User: A glutamate sits midway along a strand of my target, the outer-membrane lipoprotein LolB from Arenimonas, right beside a minibinder.

Target sequence: MRALCLCALLALGACRSVPERDVPAPSTAEREAVLAARTDWGFSGRVAYSQAGQGGSARIDWRQTGPVSEVRLSGPLAAGGVRLRVEDGQAQVFDAAGDLLAEGEADAVFAHWLSVPLPARDLTAGLRAYWPDSPERTAAALSGSVRSQSWDWRYSAWWPGPVVLPRQLEVQAGDARLRVVIEQWREGGGD

Starting binder: SSDEDRPIGLRIFIEKDGRVLVIIRFRKKVEVDPELLREVREKARELDREGPKSSPRRLRQRIYGLVSLFKELERKAEEARRAAAQ

Co-folded model of the target and the binder:
């Protein structure tokens, strides 16, 4: 009689396990420390933009070297290819041959040359799901969505690893929509 | 044959907060005076920084100064383009 009760209690204690999904993710503070230190990085992938029934798509290659962003767009969205250099709130637009086509304040170039009125700082931050100046926005992005400067960021897929980074995201304001698929992240800093 | 034929172009946007944002456009293979271009760039950045802090009269003065300097840059670029085209 007593042996059956002991076996039941031991069985109950041994059957419970924590699902891997319920294990806390790596510390947000640890992720932020790694990303703050990784000043050189990049990615390759695809972007699609639409507004008012007009739009296009392109392949994107992003290279960040400290404060300098270098972005290559190719395909129908970027008609024969364009390269952007962004530094100190200024942007330069080059054609595939390296000829300078335009330059100006980065937000103005994005809004009025590229027709993507998304602030340049928000684009860089949102692509990594890391706003250095806003732990609140960073936490919201890691939870799946965040609103910044009238744009709604929604993250639908992530690359796993010691530092979780976006794989697929959409940014929307009104009828303007930017979808980004990040095929490969690169760490450039130590290289 | 009008503005799109020019070797360089200037676009000015005035934002709701008073910022004045400037885009400089270049035709392919254009040659520009590098010192004048540097001066245009500096005045454009100054307009962006100082626009919200400026009275309307001071802002107009700064815009006219930028446009005047840009016209000189454009004139030199046009002369270089015509010389190359013969």
């Amino acid at each position: 009689m007593r042996a059956l009760c002991l076996c039941a209690l031991l069985a109950l204690g041994a059957c419970r396990s924590v699902p891997e999904r319920d294990v806390p993710a790596p510390s947000t503070a640890e992720r932020e420390a790694v990303l703050a230190a990784r000043t050189d990085w990049g990615f390759s992938g695809r972007v699609a933009y639409s507004q008012a029934g007009q739009g296009g798509s392109a392949r994107i290659d992003w290279r960040q070297t400290g404060p300098v962003s270098e972005v290559r767009l190719s395909g129908p969205l970027a008609a024969g290819g364009v390269r952007l250099r962004v530094e100190d709130g200024q942007a330069q637009v080059f054609d595939a041959a390296g000829d300078l086509l335009a330059e100006g304040e980065a937000d103005a170039v994005f809004a009025h040359w590229l027709s993507v009125p998304l602030p340049a700082r928000d684009l860089t931050a949102g692509l990594r799901a890391y706003w250095p100046d806003s732990p609140e926005r960073t936490a919201a992005a890691l939870s799946g969505s965040v609103r910044s400067q009238s744009w709604d960021w929604r993250y639908s897929a992530w690359w796993p690893g010691p530092v979780v980074l976006p794989r697929q995201l959409e940014v929307q304001a009104g009828d303007a929509r930017l979808r980004v698929v990040i095929e490969q992240w690169r760490e450039g800093g130590g290289d | 044959s009008s503005d799109e034929d020019r070797p360089i172009g200037l676009r000015i946007f005035i934002e709701k907060d008073g910022r004045v944002l400037v885009i400089i456009r270049f035709r392919k293979k254009v040659e520009v005076d590098p010192e004048l271009l540097r001066e245009v760039r500096e005045k454009a950045r100054e307009l962006d920084r100082e626009g919200p802090k400026s009275s309307p009269r001071r802002l107009r003065q700064r815009i006219y100064g930028l446009v005047s300097l840009f016209k000189e840059l454009e004139r030199k670029a046009e002369e270089a383009r015509r010389a190359a085209a013969q």

How do they meet?

Model: The binder's second strand pairs with the strand carrying that glutamate, target Glu103, and also touches a target helix at Ala108 and Val109. All structures and binding outcomes here are computed, not measured.

User: Does Leu21Phe + Ile24Arg + Arg25Val + Arg41Gln tend to improve or spoil binding?

Model: It spoils predicted binding badly, leaving no reliable pose. Binder Ile24 and Arg41 originally both pack against target Glu103, with Arg41 forming a salt bridge. Disturbing them may matter, but no mutation is isolated.

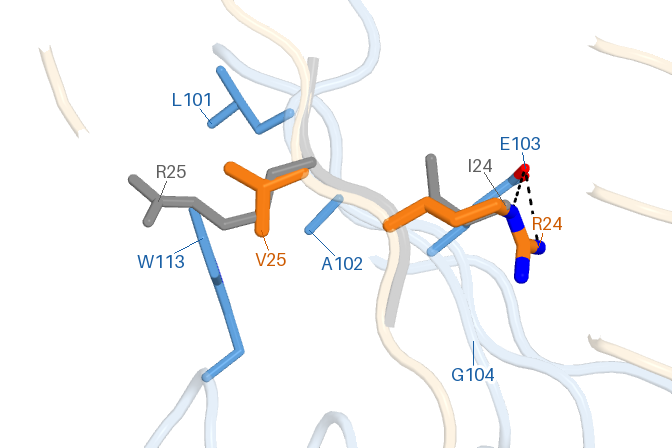
Ile24Arg and Arg25Val near target Leu101, Glu103 and Trp113, with old side chains gray, new ones orange and target residues blue. In every panel, a dashed line is a polar contact in that particular model; the text counts only contacts that most of the models share.

User: Where does Arg11Phe + Ile23Leu + Phe26Leu + Arg41Leu land relative to the working design?

Model: Far below it in predicted binding, with no trustworthy pose. Leucine cannot keep binder Arg41's salt bridge, and offers less surface than Phe26, which covers target Leu100 through Glu103. Either loss could contribute.

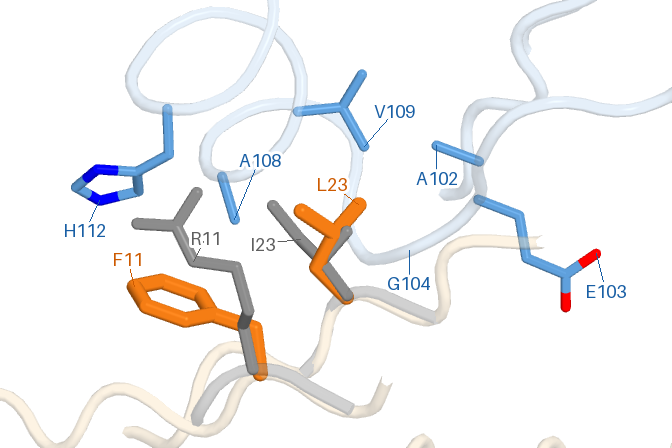
Ile23Leu and Arg11Phe laid onto the earlier pose, near target Ala108, Val109 and His112.

User: Does binding get worse or better with Phe13Tyr + Leu21Phe + Ile24Val + Arg41Gln?

Model: Worse, most likely. Binder Tyr13 still meets target His112, and Phe21 shifts from target Glu105 toward Ala111 and His112. Binder Val24 keeps its backbone hydrogen bond to target Glu103 but loses the packing. The salt bridges from binder positions 19 and 41 disappear, possibly weakening the hold on this acidic surface.

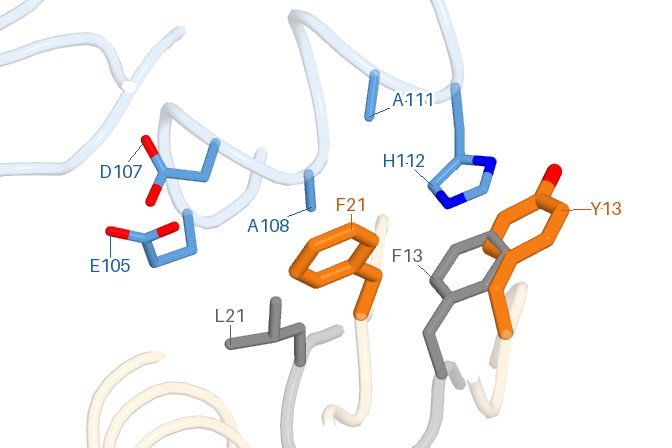
Leu21Phe and Phe13Tyr near target Glu105, Ala108, Ala111 and His112.

User: Tell me whether Ile24Leu leaves binding better or worse.

Model: Neither; predicted binding looks about equal. Leucine keeps both the backbone bond and the packing with target Glu103, so the position seems to tolerate different branching. The starting binder remains the working design.

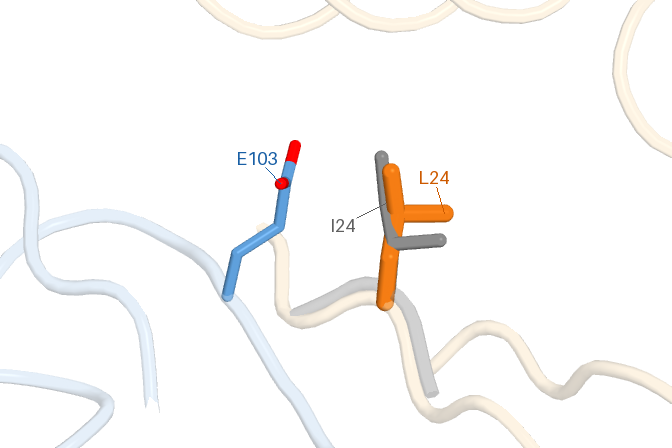
Ile24Leu beside target Glu103.

User: Does Val22Pro + Ile23Tyr tend to help or hurt?

Model: It is predicted to hurt. Binder Pro22 gains a backbone hydrogen bond to target Glu105, while Tyr23 keeps target Val109 and trades Ala108 for Ala102. Proline may strain the strand, or the ring may be too bulky.

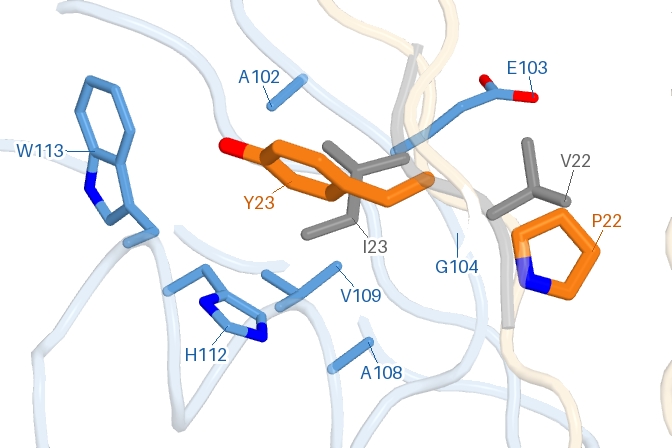
Ile23Tyr and Val22Pro near target Ala102, Ala108 and Val109.

User: Where does Ile24Val + Phe26Val land?

Model: Below the working design in predicted binding. The pose changes, and neither valine holds a steady contact, so their backbone bonds to target Glu103 and Leu101 are gone. The smaller side chains may offer too little packing to keep the strands aligned.

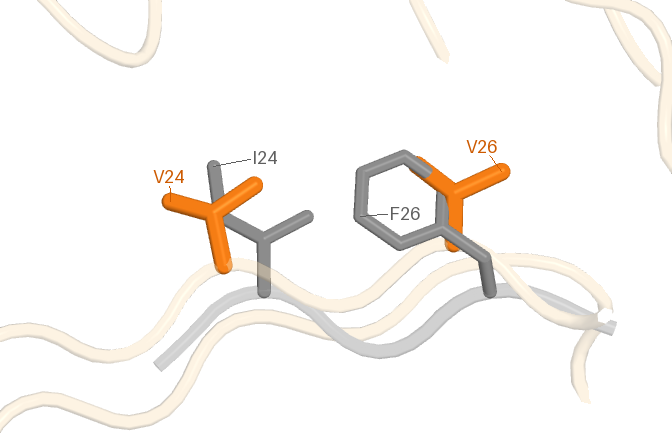
Phe26Val and Ile24Val, with the old binder laid onto the new pose and no target residue close enough to draw.

User: Is binding worse or better with Arg25Met?

Model: Better, most likely, and this becomes the working design. Binder Arg25 only grazes target Leu101, Ala102 and Trp113, and methionine grazes just the first two. Contacts hardly explain the gain, though an uncharged chain may suit these nonpolar neighbours.

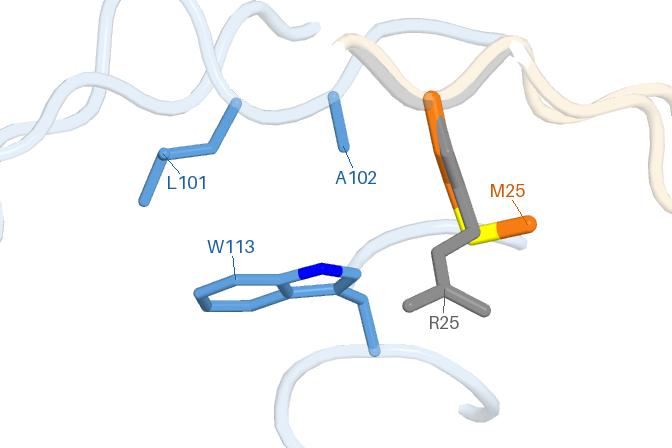
Arg25Met near target Leu101, Ala102 and Trp113.

User: Does Leu21Lys + Ile23Leu + Phe26Tyr + Asp48Glu leave binding better or worse?

Model: Better, by prediction, and the whole set carries forward. Binder Lys21 keeps leucine's packing and adds a salt bridge to target Asp107. Binder Tyr26 adds a hydrogen bond to target Glu103, while Leu23 holds target Val109 but releases Ala108.

On the binder's first helix, Asp48 sits near the like charge of target Glu105; the longer Glu48 packs against it and hydrogen-bonds to target Gln90. Binder Val22 also gains a backbone bond to target Glu105. The improved polar pairing plausibly helps, but the credit cannot be divided.

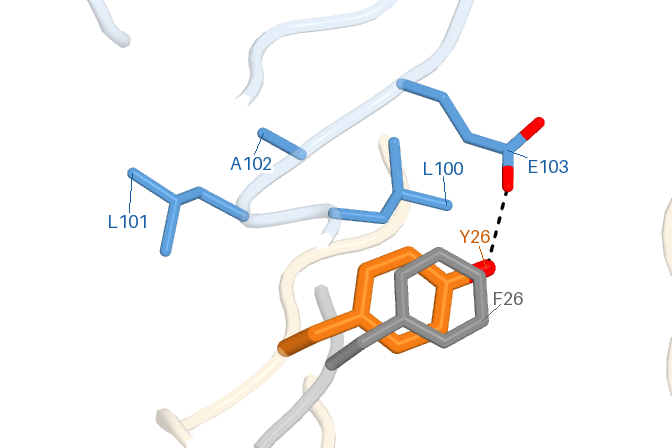
Phe26Tyr against target Leu100, Leu101, Ala102 and Glu103.

User: Does Phe13Thr + Lys21Ile + Met25Gln + Leu37Ile tend to improve or spoil binding?

Model: It spoils predicted binding severely. Binder Thr13 loses the ring's packing on target Ala108 and His112, and Ile21 loses the bridge to target Asp107. Contacts at binder positions 25 and 37 are marginal to begin with. Binder Val22, Leu23 and Glu48 also lose contacts, suggesting wider loosening.

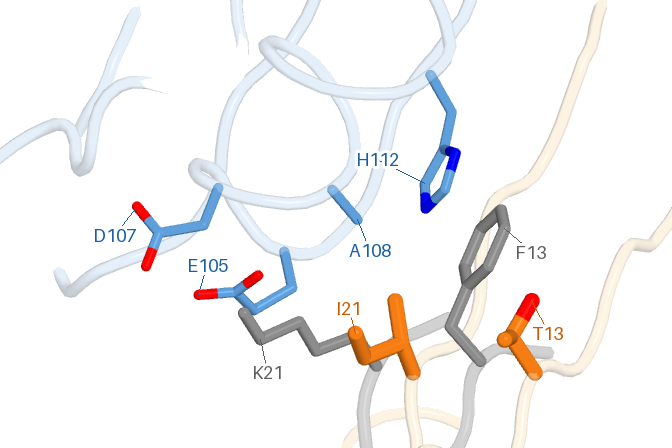
Lys21Ile and Phe13Thr near target Glu105, Asp107, Ala108 and His112.

User: Where does Phe13Tyr + Tyr26Met land?

Model: Far below the working design, as modelled. Binder Tyr13 has no steady contact here. Binder Met26 stays on target Leu100 and Leu101 but loses Ala102 and Glu103, including the hydrogen bond to the latter. Both sites lose packing, so either could be responsible.

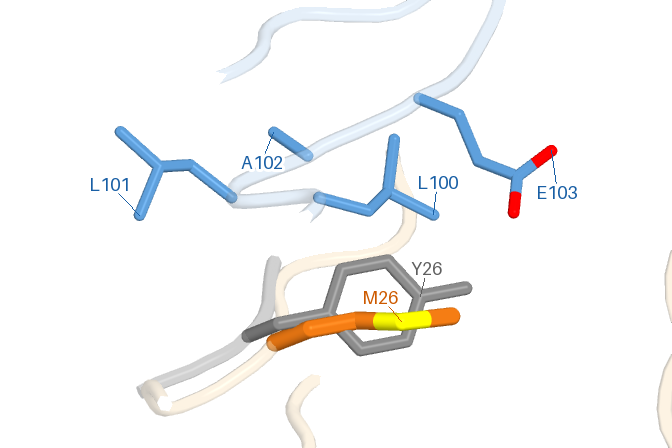
Tyr26Met beside target Leu100 through Glu103.

User: Is binding worse or better with Lys21Asp + Ile24Arg + Tyr26Ile + Lys28His?

Model: Much worse, most likely, and no dependable pose emerges. In the old arrangement, binder Asp21 would face target Asp107, turning attraction into repulsion. Binder Tyr26's ring and the chains packing on target Glu103 and Leu101 also change, so the cause is uncertain.

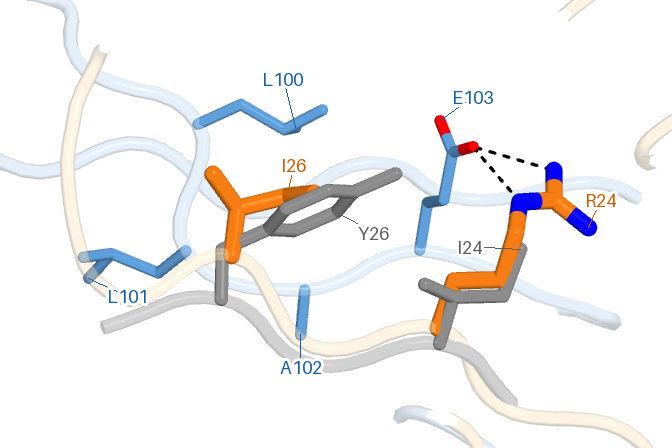
Tyr26Ile and Ile24Arg near target Leu100 through Glu103.

User: Tell me whether Arg62Met leaves binding better or worse.

Model: Neither; the prediction is about level, and the mutation is not kept. This position on the binder's second helix makes no steady target contact with either residue.

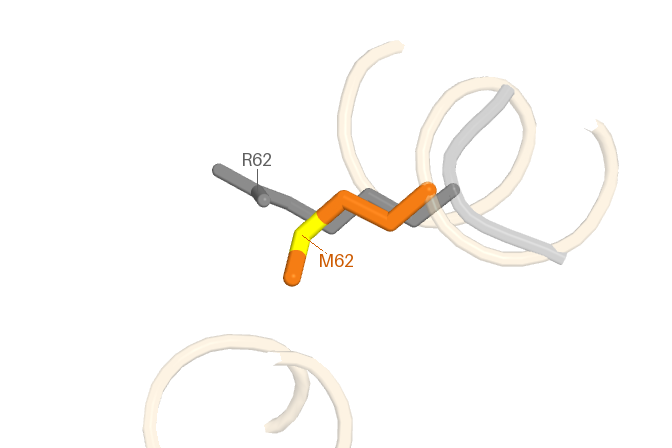
Arg62Met, with no target residue close enough to draw.

User: Does Ile24Met + Lys29Gly tend to help or hurt?

Model: It is predicted to help, giving a new working design. Binder Met24 keeps the backbone bond and packing with target Glu103. Binder Lys29, initially bridged to target Asp99, by now only brushes it, as does glycine. The contacts do not explain the gain.

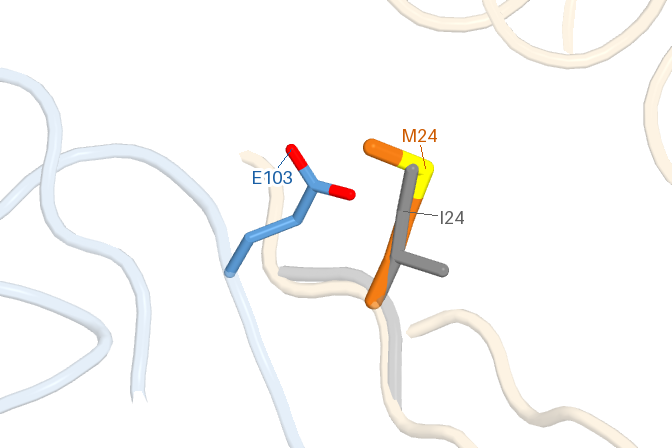
Ile24Met beside target Glu103.

User: Where does Lys21Ile + Leu23Phe land?

Model: Far below the working design in predicted binding. Binder Phe23 reaches beyond target Val109 to Ala102, His112 and Trp113, but binder Met25 loses its packing on that tryptophan, and Phe13 leaves target Ala108. Binder Ile21 forfeits the bridge to target Asp107. Crowding and the lost charge pair may outweigh the ring's new contacts.

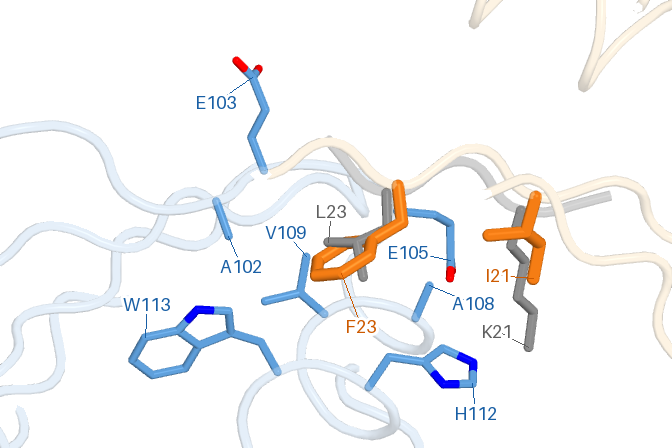
Leu23Phe and Lys21Ile near target Glu105, Val109, His112 and Trp113.

User: Does binding get worse or better with Arg19Tyr + Arg41Thr?

Model: Much worse, most likely. Binder Tyr19 makes no steady contact, removing a like-charge encounter with target Arg121. But the short Thr41 scarcely reaches target Glu103, and binder Met24 stops packing there too. Losing that salt bridge is the likelier cause, though this step cannot isolate it.

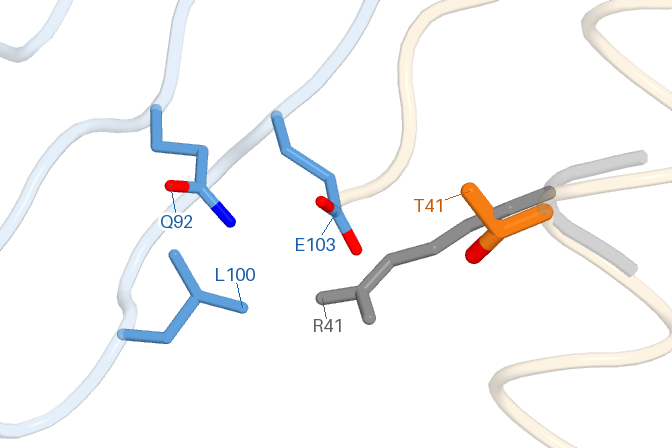
Arg41Thr near target Gln92, Leu100 and Glu103.

User: Which design is best overall?

Model: The one carrying Leu21Lys + Ile23Leu + Ile24Met + Arg25Met + Phe26Tyr + Lys29Gly + Asp48Glu. Its predicted binding is far better than the start's, with a confidently modelled interface.

Final binder: SSDEDRPIGLRIFIEKDGRVKVLMMYRKGVEVDPELLREVREKARELEREGPKSSPRRLRQRIYGLVSLFKELERKAEEARRAAAQ

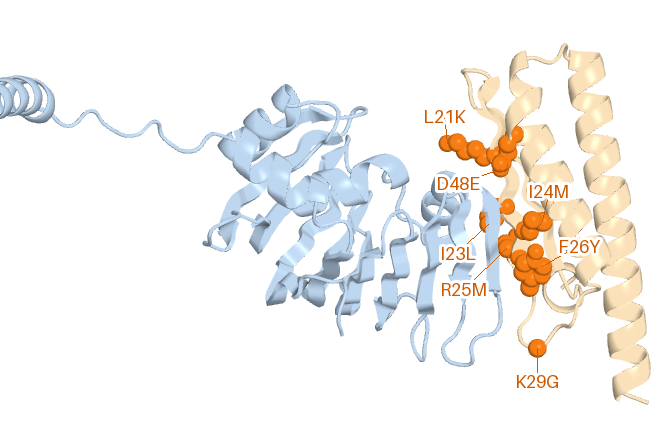
The whole final complex, with the target pale blue, the binder pale orange and side chains differing from the start as orange spheres.

User: What does this target want from a binder?

Model: The predictions favor a strand whose positions 22, 24 and 26 make backbone bonds to target Glu105, Glu103 and Leu101. Around target Glu103 they favor an aromatic ring at binder position 26, a sizeable nonpolar chain at 24 and arginine at 41.

Along the target helix, they favor binder Lys21 facing Asp107, Phe13 against His112, a medium aliphatic chain at 23 against Val109, and Met25 near Trp113. Binder Glu48 reaches target Gln90, and Lys28 pairs with target Asp95.

They disfavor replacing Arg41 with a neutral residue, removing the ring at 26, or placing proline at 22, a ring at 23, or isoleucine or aspartate at 21. Those warnings all come from combined mutations, so each remains an inference.